The target was a DUF6848 domain-containing protein from Desulfovibrionaceae.

Target sequence: MADDTPTKATEYVELKHEFFDRFKDADVTFKFHFKRPSTPQVARVQKSVLKNAGQAFRNLIMETVKPEDKDALKTALDEYSGLASTFGGALMASCGFGDLGN

Starting nanobody (VHH), numbered sequentially along the chain: QVQLQESGGGLVQPGGSLRLSCAASGSIFGIFAMGWYRQDPGKGRELVALISSLGYTKYAGSVKGRFTISRDNAKNTVYLEMSSLKPEDTAVYYCNALVLLRDGSVRDFWGQGTQVTVSS

The predicted pose of the binder on its target:
């Protein structure tokens, strides 16, 4: 039996990050869904990271996040600015970043 | 663990040239950018030049046209060709890399610095 639901590539992929917040004395978990960055978006990250890496990653993930997750992501980034590089780095790795020039 | 190893600093006369090298090694998944900052005593570090893995570059205005940054992605190595050196270029030069580690995290790493002295 052929599987005709997305036997093709998934449009959005889930990325998850968990950590212990020492200031809250609690575990924190974030899950967000992102689409594959386009070639121009990847190129823009590569250029923008030279100016401000945090902003480059923030822009990437805000542009690629599933619309339903966007407000929650913005709120999370306002509280934990380091999530920009966490999710941005993971998203870039999911698109084959890091295999170049090995 | 990631380490950055710089080389190529030294003493040179005004108008002279030097080539700095920096090699990154360790548990590296990828490198978003590498480059150089410099620091005078009692001041903060200032950007000199950066290069991304795709070859985009950024230079400080004071060195543009005199310094050229380049990169060998296969070796995770960055080079700074410094020409037309001026006394104002005297500083400790620090290699910097923005690295995607194999555990998925993104972190800045710094070398220990190499002295460049431009003096007659």
């Amino acid at each position: 039996m052929a599987d005709d639901t997305p036997t093709k590539a998934t449009e959005y992929v889930e990325l998850k990050h968990e950590f212990f917040d020492r200031f809250k004395d609690a575990d924190v978990t974030f899950k967000f869904h992102f689409k594959r960055p386009s070639t121009p978006q990847v190129a823009r990250v590569q250029k923008s990271v030279l100016k401000n890496a945090g902003q480059a990653f923030r822009n990437l993930i805000m542009e690629t996040v599933k619309p339903e997750d966007k407000d929650a992501l913005k709120t999370a980034l306002d509280e934990y600015s380091g999530l920009a590089s966490t999710f941005g780095g993971a998203l870039m790795a999911s698109c084959g970043f890091g295999d170049l020039g090995n | 663990q990631v380490q950055l190893q710089e080389s190529g600093g030294g003493l040179v006369q005004p108008g002279g040239s030097l080539r700095l090298s920096c090699a990154a090694s360790g548990s590296i998944f990828g490198i978003f950018a590498m480059g150089w900052y410099r620091q005078d005593p009692g001041k903060g570090r200032e950007l000199v030049a950066l290069i991304s893995s795709l070859g985009y570059t950024k230079y400080a205005g004071s060195v543009k046209g005199r310094f050229t940054i380049s990169r060998d992605n296969a070796k995770n190595t960055v080079y700074l060709e410094m020409s037309s050196l001026k006394p104002e270029d005297t500083a400790v030069y620090y290699c910097n890399a923005l690295v995607l580690l194999r555990d998925g995290s993104v972190r800045d790493f710094w070398g220990q610095g190499t002295q460049v002295t431009v003096s007659s």

All structures and binding effects described here were predicted by computation, and none was measured.

## Candidate 1: L98V and V106N

The first candidate combined L98V and V106N in the binder's CDR3, and predicted binding was sharply reduced. L98 had rested against target V49, and V106 against target F57 and S85. The variant could not be placed reliably on the target. Shortening one hydrophobic side chain and making another polar may have undermined these contacts, although the effects could not be separated.

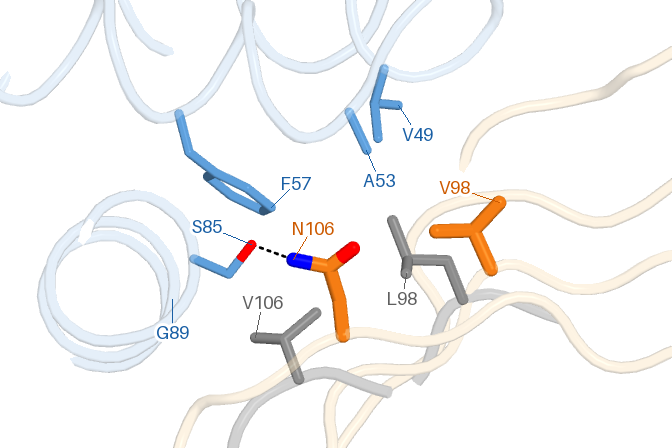
L98V and V106N near target V49, F57 and S85, with old side chains in gray, new ones in orange and target residues in blue. These views use one predicted model apiece and draw its polar contacts as dashes; only those that persist from model to model count as bonds in the text.

## Candidate 2: I51F and Y56L

With I51F and Y56L in CDR2, the design came out far behind the parent sequence, still the starting nanobody, in the prediction. Binder I51 had only grazed target L50, whereas Y56 had lain against Q46 and K47 on the same target helix. No dependable binding mode emerged. Either the added bulk at 51 or the lost ring at 56 could have been responsible.

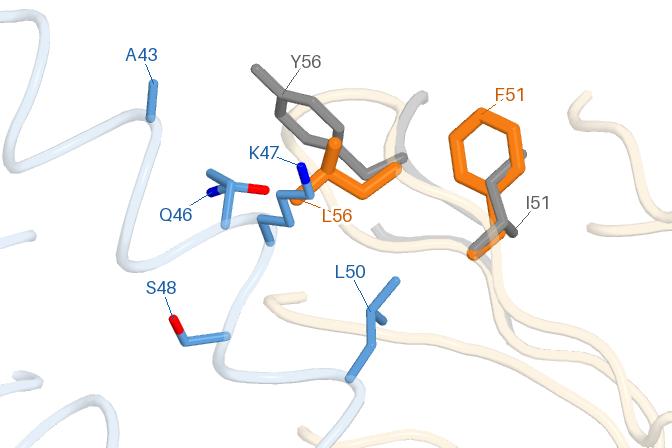
Y56L and I51F, laid onto the earlier design's pose, near target Q46, K47 and L50.

## Candidate 3: S52Q

The single CDR2 mutation S52Q made the modelled interaction much weaker. The binder's serine had hydrogen-bonded to target Q46 while fitting against both Q46 and target L50. Glutamine can also form hydrogen bonds, but it gave no convincing complex, suggesting that the site had little room for a longer side chain.

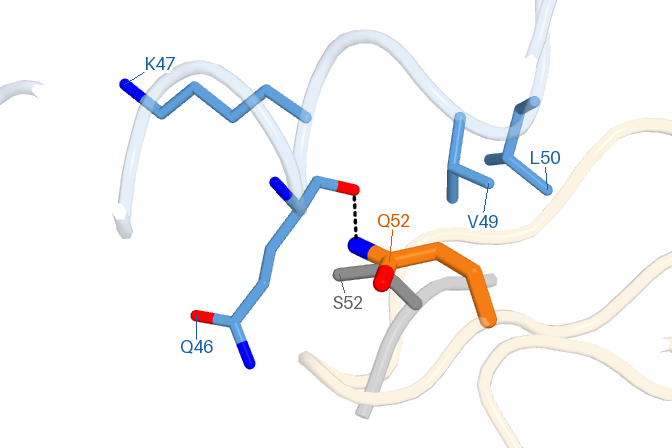
S52Q beside target Q46, K47, V49 and L50.

## Candidate 4: L100F

L100F, in CDR3, was far inferior to the parent sequence by the score. The binder's leucine had covered target G89, A93 and F97, and with phenylalanine the binder's position became uncertain. Both residues are hydrophobic, so the branched leucine probably matched the shape of this surface better than a flat ring did.

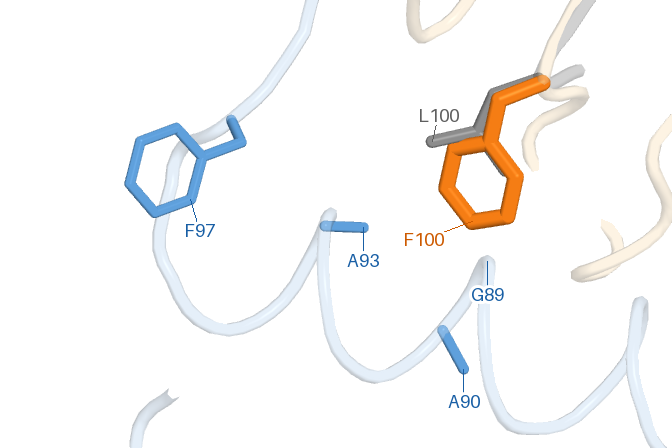
L100F beside target G89, A93 and F97.

## Candidate 5: F29R

Predicted binding was improved by F29R in CDR1, and this candidate became the parent sequence. The binder's phenylalanine had leaned on target A93 and G98. Arginine gave up those contacts and instead formed a backbone-to-backbone hydrogen bond with D99 in a target loop. No salt bridge appeared, despite the opposite charges, so the benefit may have come from how the two backbones met.

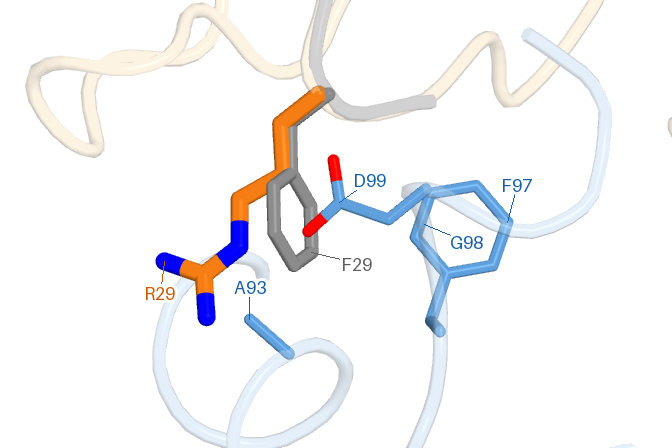
F29R near target A93, F97, G98 and D99.

## Candidate 6: L100Y

L100Y in CDR3 gave weaker predicted binding than the new parent sequence. There, binder L100 had contacted target A93 and F97, whereas tyrosine lay over G89, A90 and A93 and left F97. Binder F32 gained contact with target G89, but the backbone bond from binder R29 to target D99 disappeared. As with phenylalanine, a ring seemed a poorer fit here than leucine.

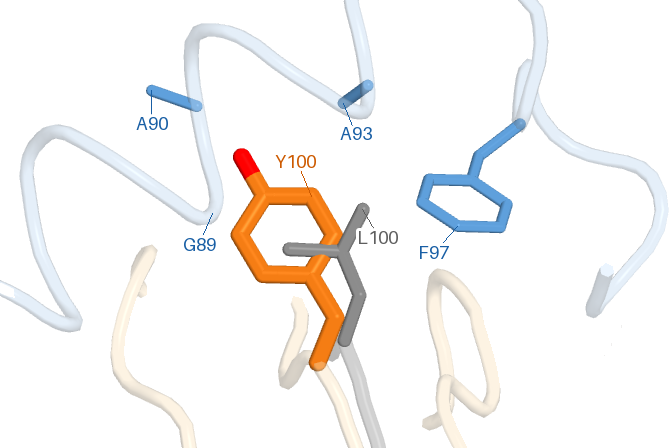
L100Y beside target G89, A90, A93 and F97.

## Candidate 7: S52R and Y56N

When S52R and Y56N were introduced together in CDR2, the modelled interaction became much weaker. They replaced the serine bonded to target Q46 and the tyrosine lying along target Q46 and K47, and no reliable arrangement was found. Crowding at 52 would agree with the S52Q result, but the smaller side chain at 56 may also have contributed.

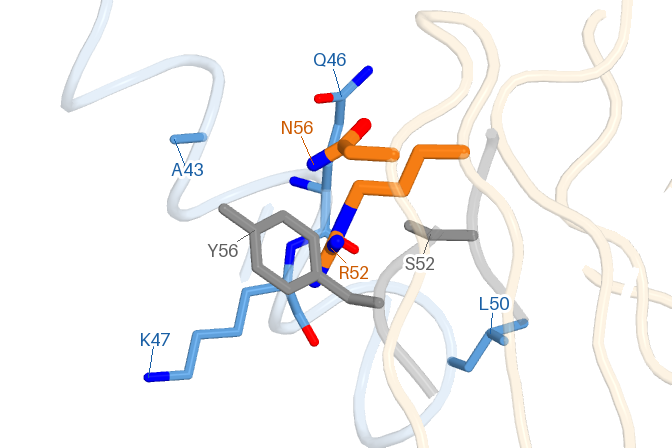
S52R and Y56N near target Q46, K47 and L50.

## Candidate 8: K58S and L100P

Pairing K58S in CDR2 with L100P in CDR3 left the design far behind in the prediction. Binder K58 had contacted target L50, and L100 had contacted target A93 and F97. The variant had no well-defined position on the target. Proline offers less reach than leucine and restricts the backbone, which could have distorted CDR3, though a cost from the serine could not be excluded.

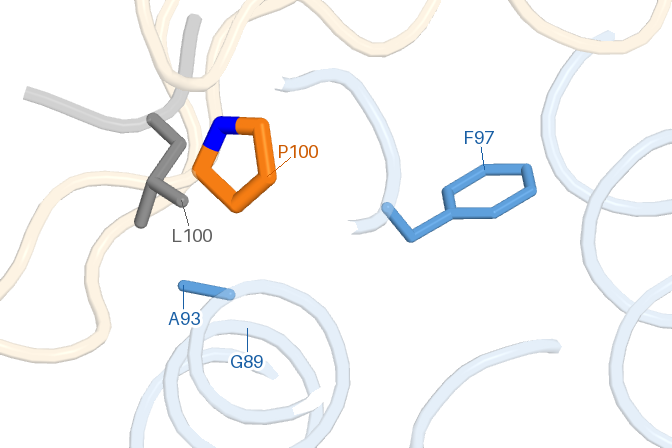
L100P near target G89, A93 and F97.

## Candidate 9: D108Y

The CDR3 mutation D108Y made predicted binding stronger and was carried forward. The binder's aspartate had made no lasting contact with the target, while tyrosine just brushed target V49 and A53. An aromatic ring plausibly suited this nonpolar edge better than a charge, but such light contact explained the gain only in part.

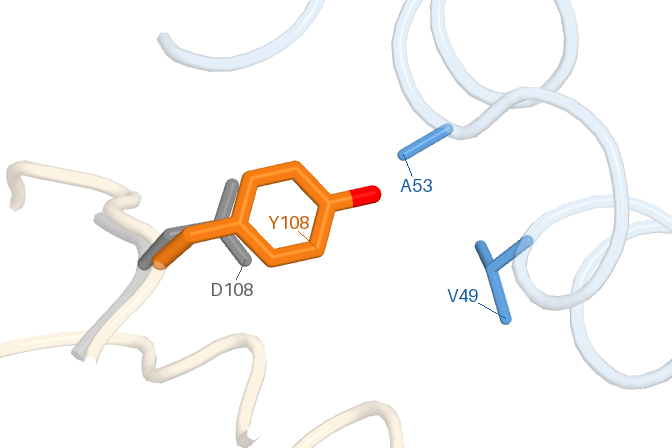
D108Y near target V49 and A53.

## Candidate 10: A33T and K58D

A33T in CDR1 and K58D in CDR2 together came out ahead in the prediction, and both joined the parent sequence. Binder A33 had scarcely reached target V49 and L50, and the larger threonine settled against them. Aspartate at 58 kept the lysine's contact with target L50 and added a salt bridge to target K51, putting a complementary charge where a like charge had been. Both changes made chemical sense, but neither was tested alone.

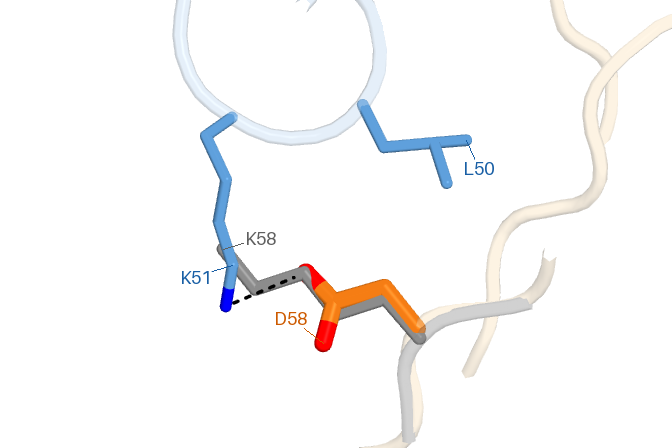
K58D beside target L50 and K51.

## Candidate 11: F32L and Y56F

Predicted binding was reduced by F32L in CDR1 combined with Y56F in CDR2. Binder F32 had spanned target F57, M92 and F97, and leucine no longer reached M92. Phenylalanine at 56 preserved the contacts with target Q46 and K47. Elsewhere, binder R29 gained contact with target A93 and binder S53 with target F97, but R29 lost its backbone bond to target D99. Poorer filling at 32 was a plausible cause, although the missing hydroxyl at 56 might also have mattered.

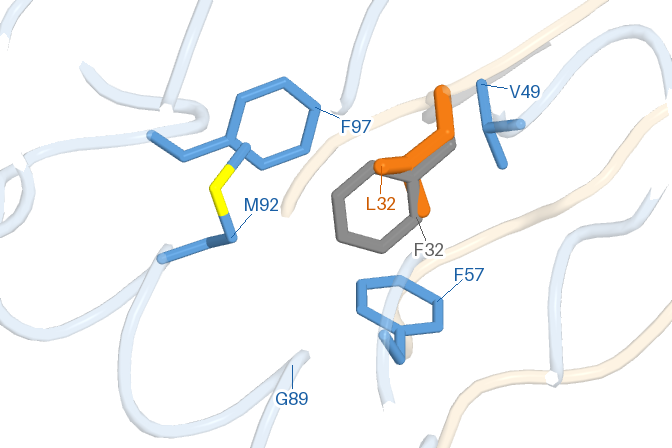
F32L among target F57, M92 and F97.

## Candidate 12: G26L and R102Q

The candidate carrying G26L in CDR1 and R102Q in CDR3 was inferior to the parent sequence by the score. Binder position 26 made no persistent target contact as either glycine or leucine. Binder R102 had lightly touched target N102, and glutamine lost even that. These small contact changes did not readily explain the result, though replacing glycine may have restricted the CDR1 backbone.

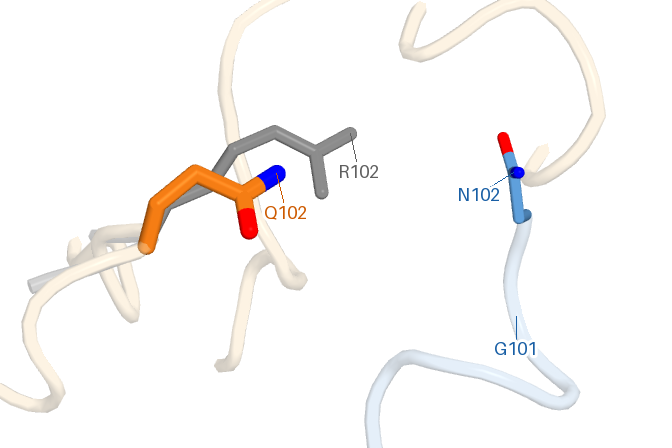
Binder mutation R102Q near target G101 and N102.

## Candidate 13: Y56H and T57S

The modelled interaction got weaker with the neighboring CDR2 mutations Y56H and T57S. Histidine retained the tyrosine's contact with target K47 but not with Q46, while binder position 57 skimmed target L50 as before. Binder S52 lost its hydrogen bond to target Q46, and S53 and L54 lost their backbone bonds to it. This suggested that the larger ring at 56 helped hold CDR2 against Q46, although T57S could have played a part.

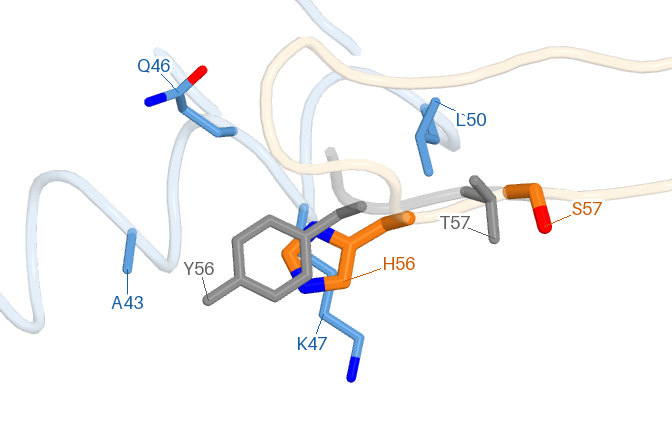
Y56H and T57S near target Q46, K47 and L50.

## Candidate 14: I31V

I31V in CDR1 left predicted binding essentially unchanged, and the parent sequence kept its isoleucine. Both side chains made only glancing contact with target F97, so the extra methyl group apparently contributed little.

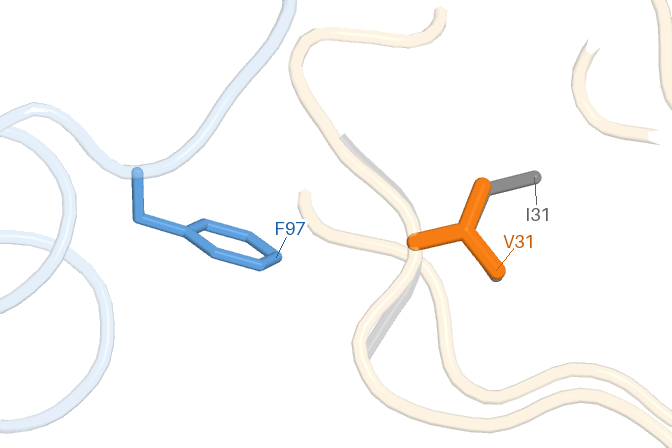
I31V near target F97.

## Candidate 15: T33N and Y56E

With T33N in CDR1 and Y56E in CDR2, predicted binding was much weaker. Asparagine traded the threonine's packing against target V49 and L50 for a hydrogen bond to the V49 backbone. Glutamate formed a salt bridge with target K47 but lost contact with Q46. Binder S52 also lost its packing and hydrogen bond to target Q46, and S53 its backbone bond.

Binder L54, L98 and L100 gained contacts with target A43, V49 and G89, respectively. Evidently neither these nor the new polar bonds made up for what was lost at target Q46, V49 and L50, though the cost could not be assigned to either mutation alone.

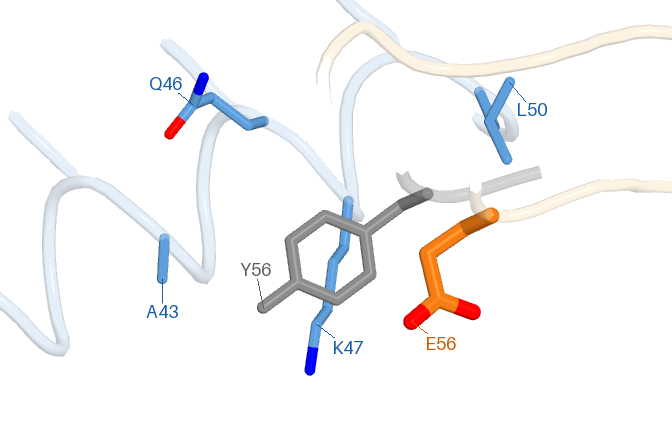
Y56E near target A43, Q46, K47 and L50.

## Candidate 16: I51V and Y108W

I51V in CDR2 together with Y108W in CDR3 came out behind the parent sequence in the prediction. Binder position 51 still only grazed target L50, and tryptophan brushed target A53 just as tyrosine had in the parent. The contacts therefore offered no explanation for the decline.

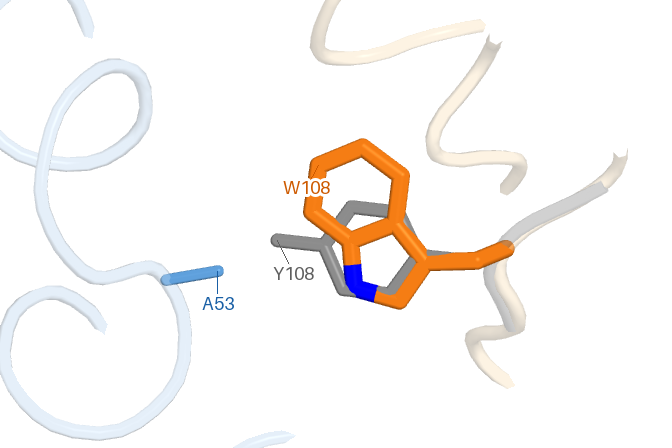
Y108W near target A53.

## The final design and what the target wanted

The best design was candidate 10, carrying F29R, A33T, K58D and D108Y. It came out far ahead of the starting nanobody in the prediction, with a confidently modelled interface.

Final sequence: QVQLQESGGGLVQPGGSLRLSCAASGSIRGIFTMGWYRQDPGKGRELVALISSLGYTDYAGSVKGRFTISRDNAKNTVYLEMSSLKPEDTAVYYCNALVLLRDGSVRYFWGQGTQVTVSS

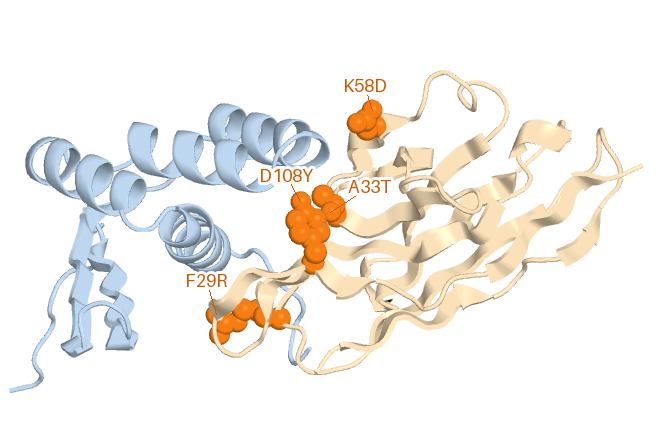
The final complex, with the target in pale blue, the binder in pale orange and side chains that differ from the start as orange spheres.

Along the target helix bearing Q46, the predictions favored a small serine at binder 52, with S53 and L54 completing the hydrogen bonding to Q46 and Y56 lying over target Q46 and K47. Binder T33 covered target V49 and L50, the binder's own L50 met target L50, and an acidic residue at 58 complemented target K51. The substitutions at 33 and 58 were supported only as a pair.

On the target's hydrophobic patch, the predictions favored binder F32 against F57, M92 and F97, L100 against F97, and V106 against F57 and S85. At the margins they preferred arginine at binder 29, whose backbone bonded to target D99, and tyrosine at 108, near target A53. Framework N76 of the binder also hydrogen-bonded to target N102.

The clearest things to avoid were a longer side chain at binder 52 and an aromatic ring at 100. Every candidate that replaced Y56 also fell behind in the prediction, though each carried a second mutation. Added polar bonds were favored where the existing packing survived, and did not rescue a design that loosened the hold on target Q46.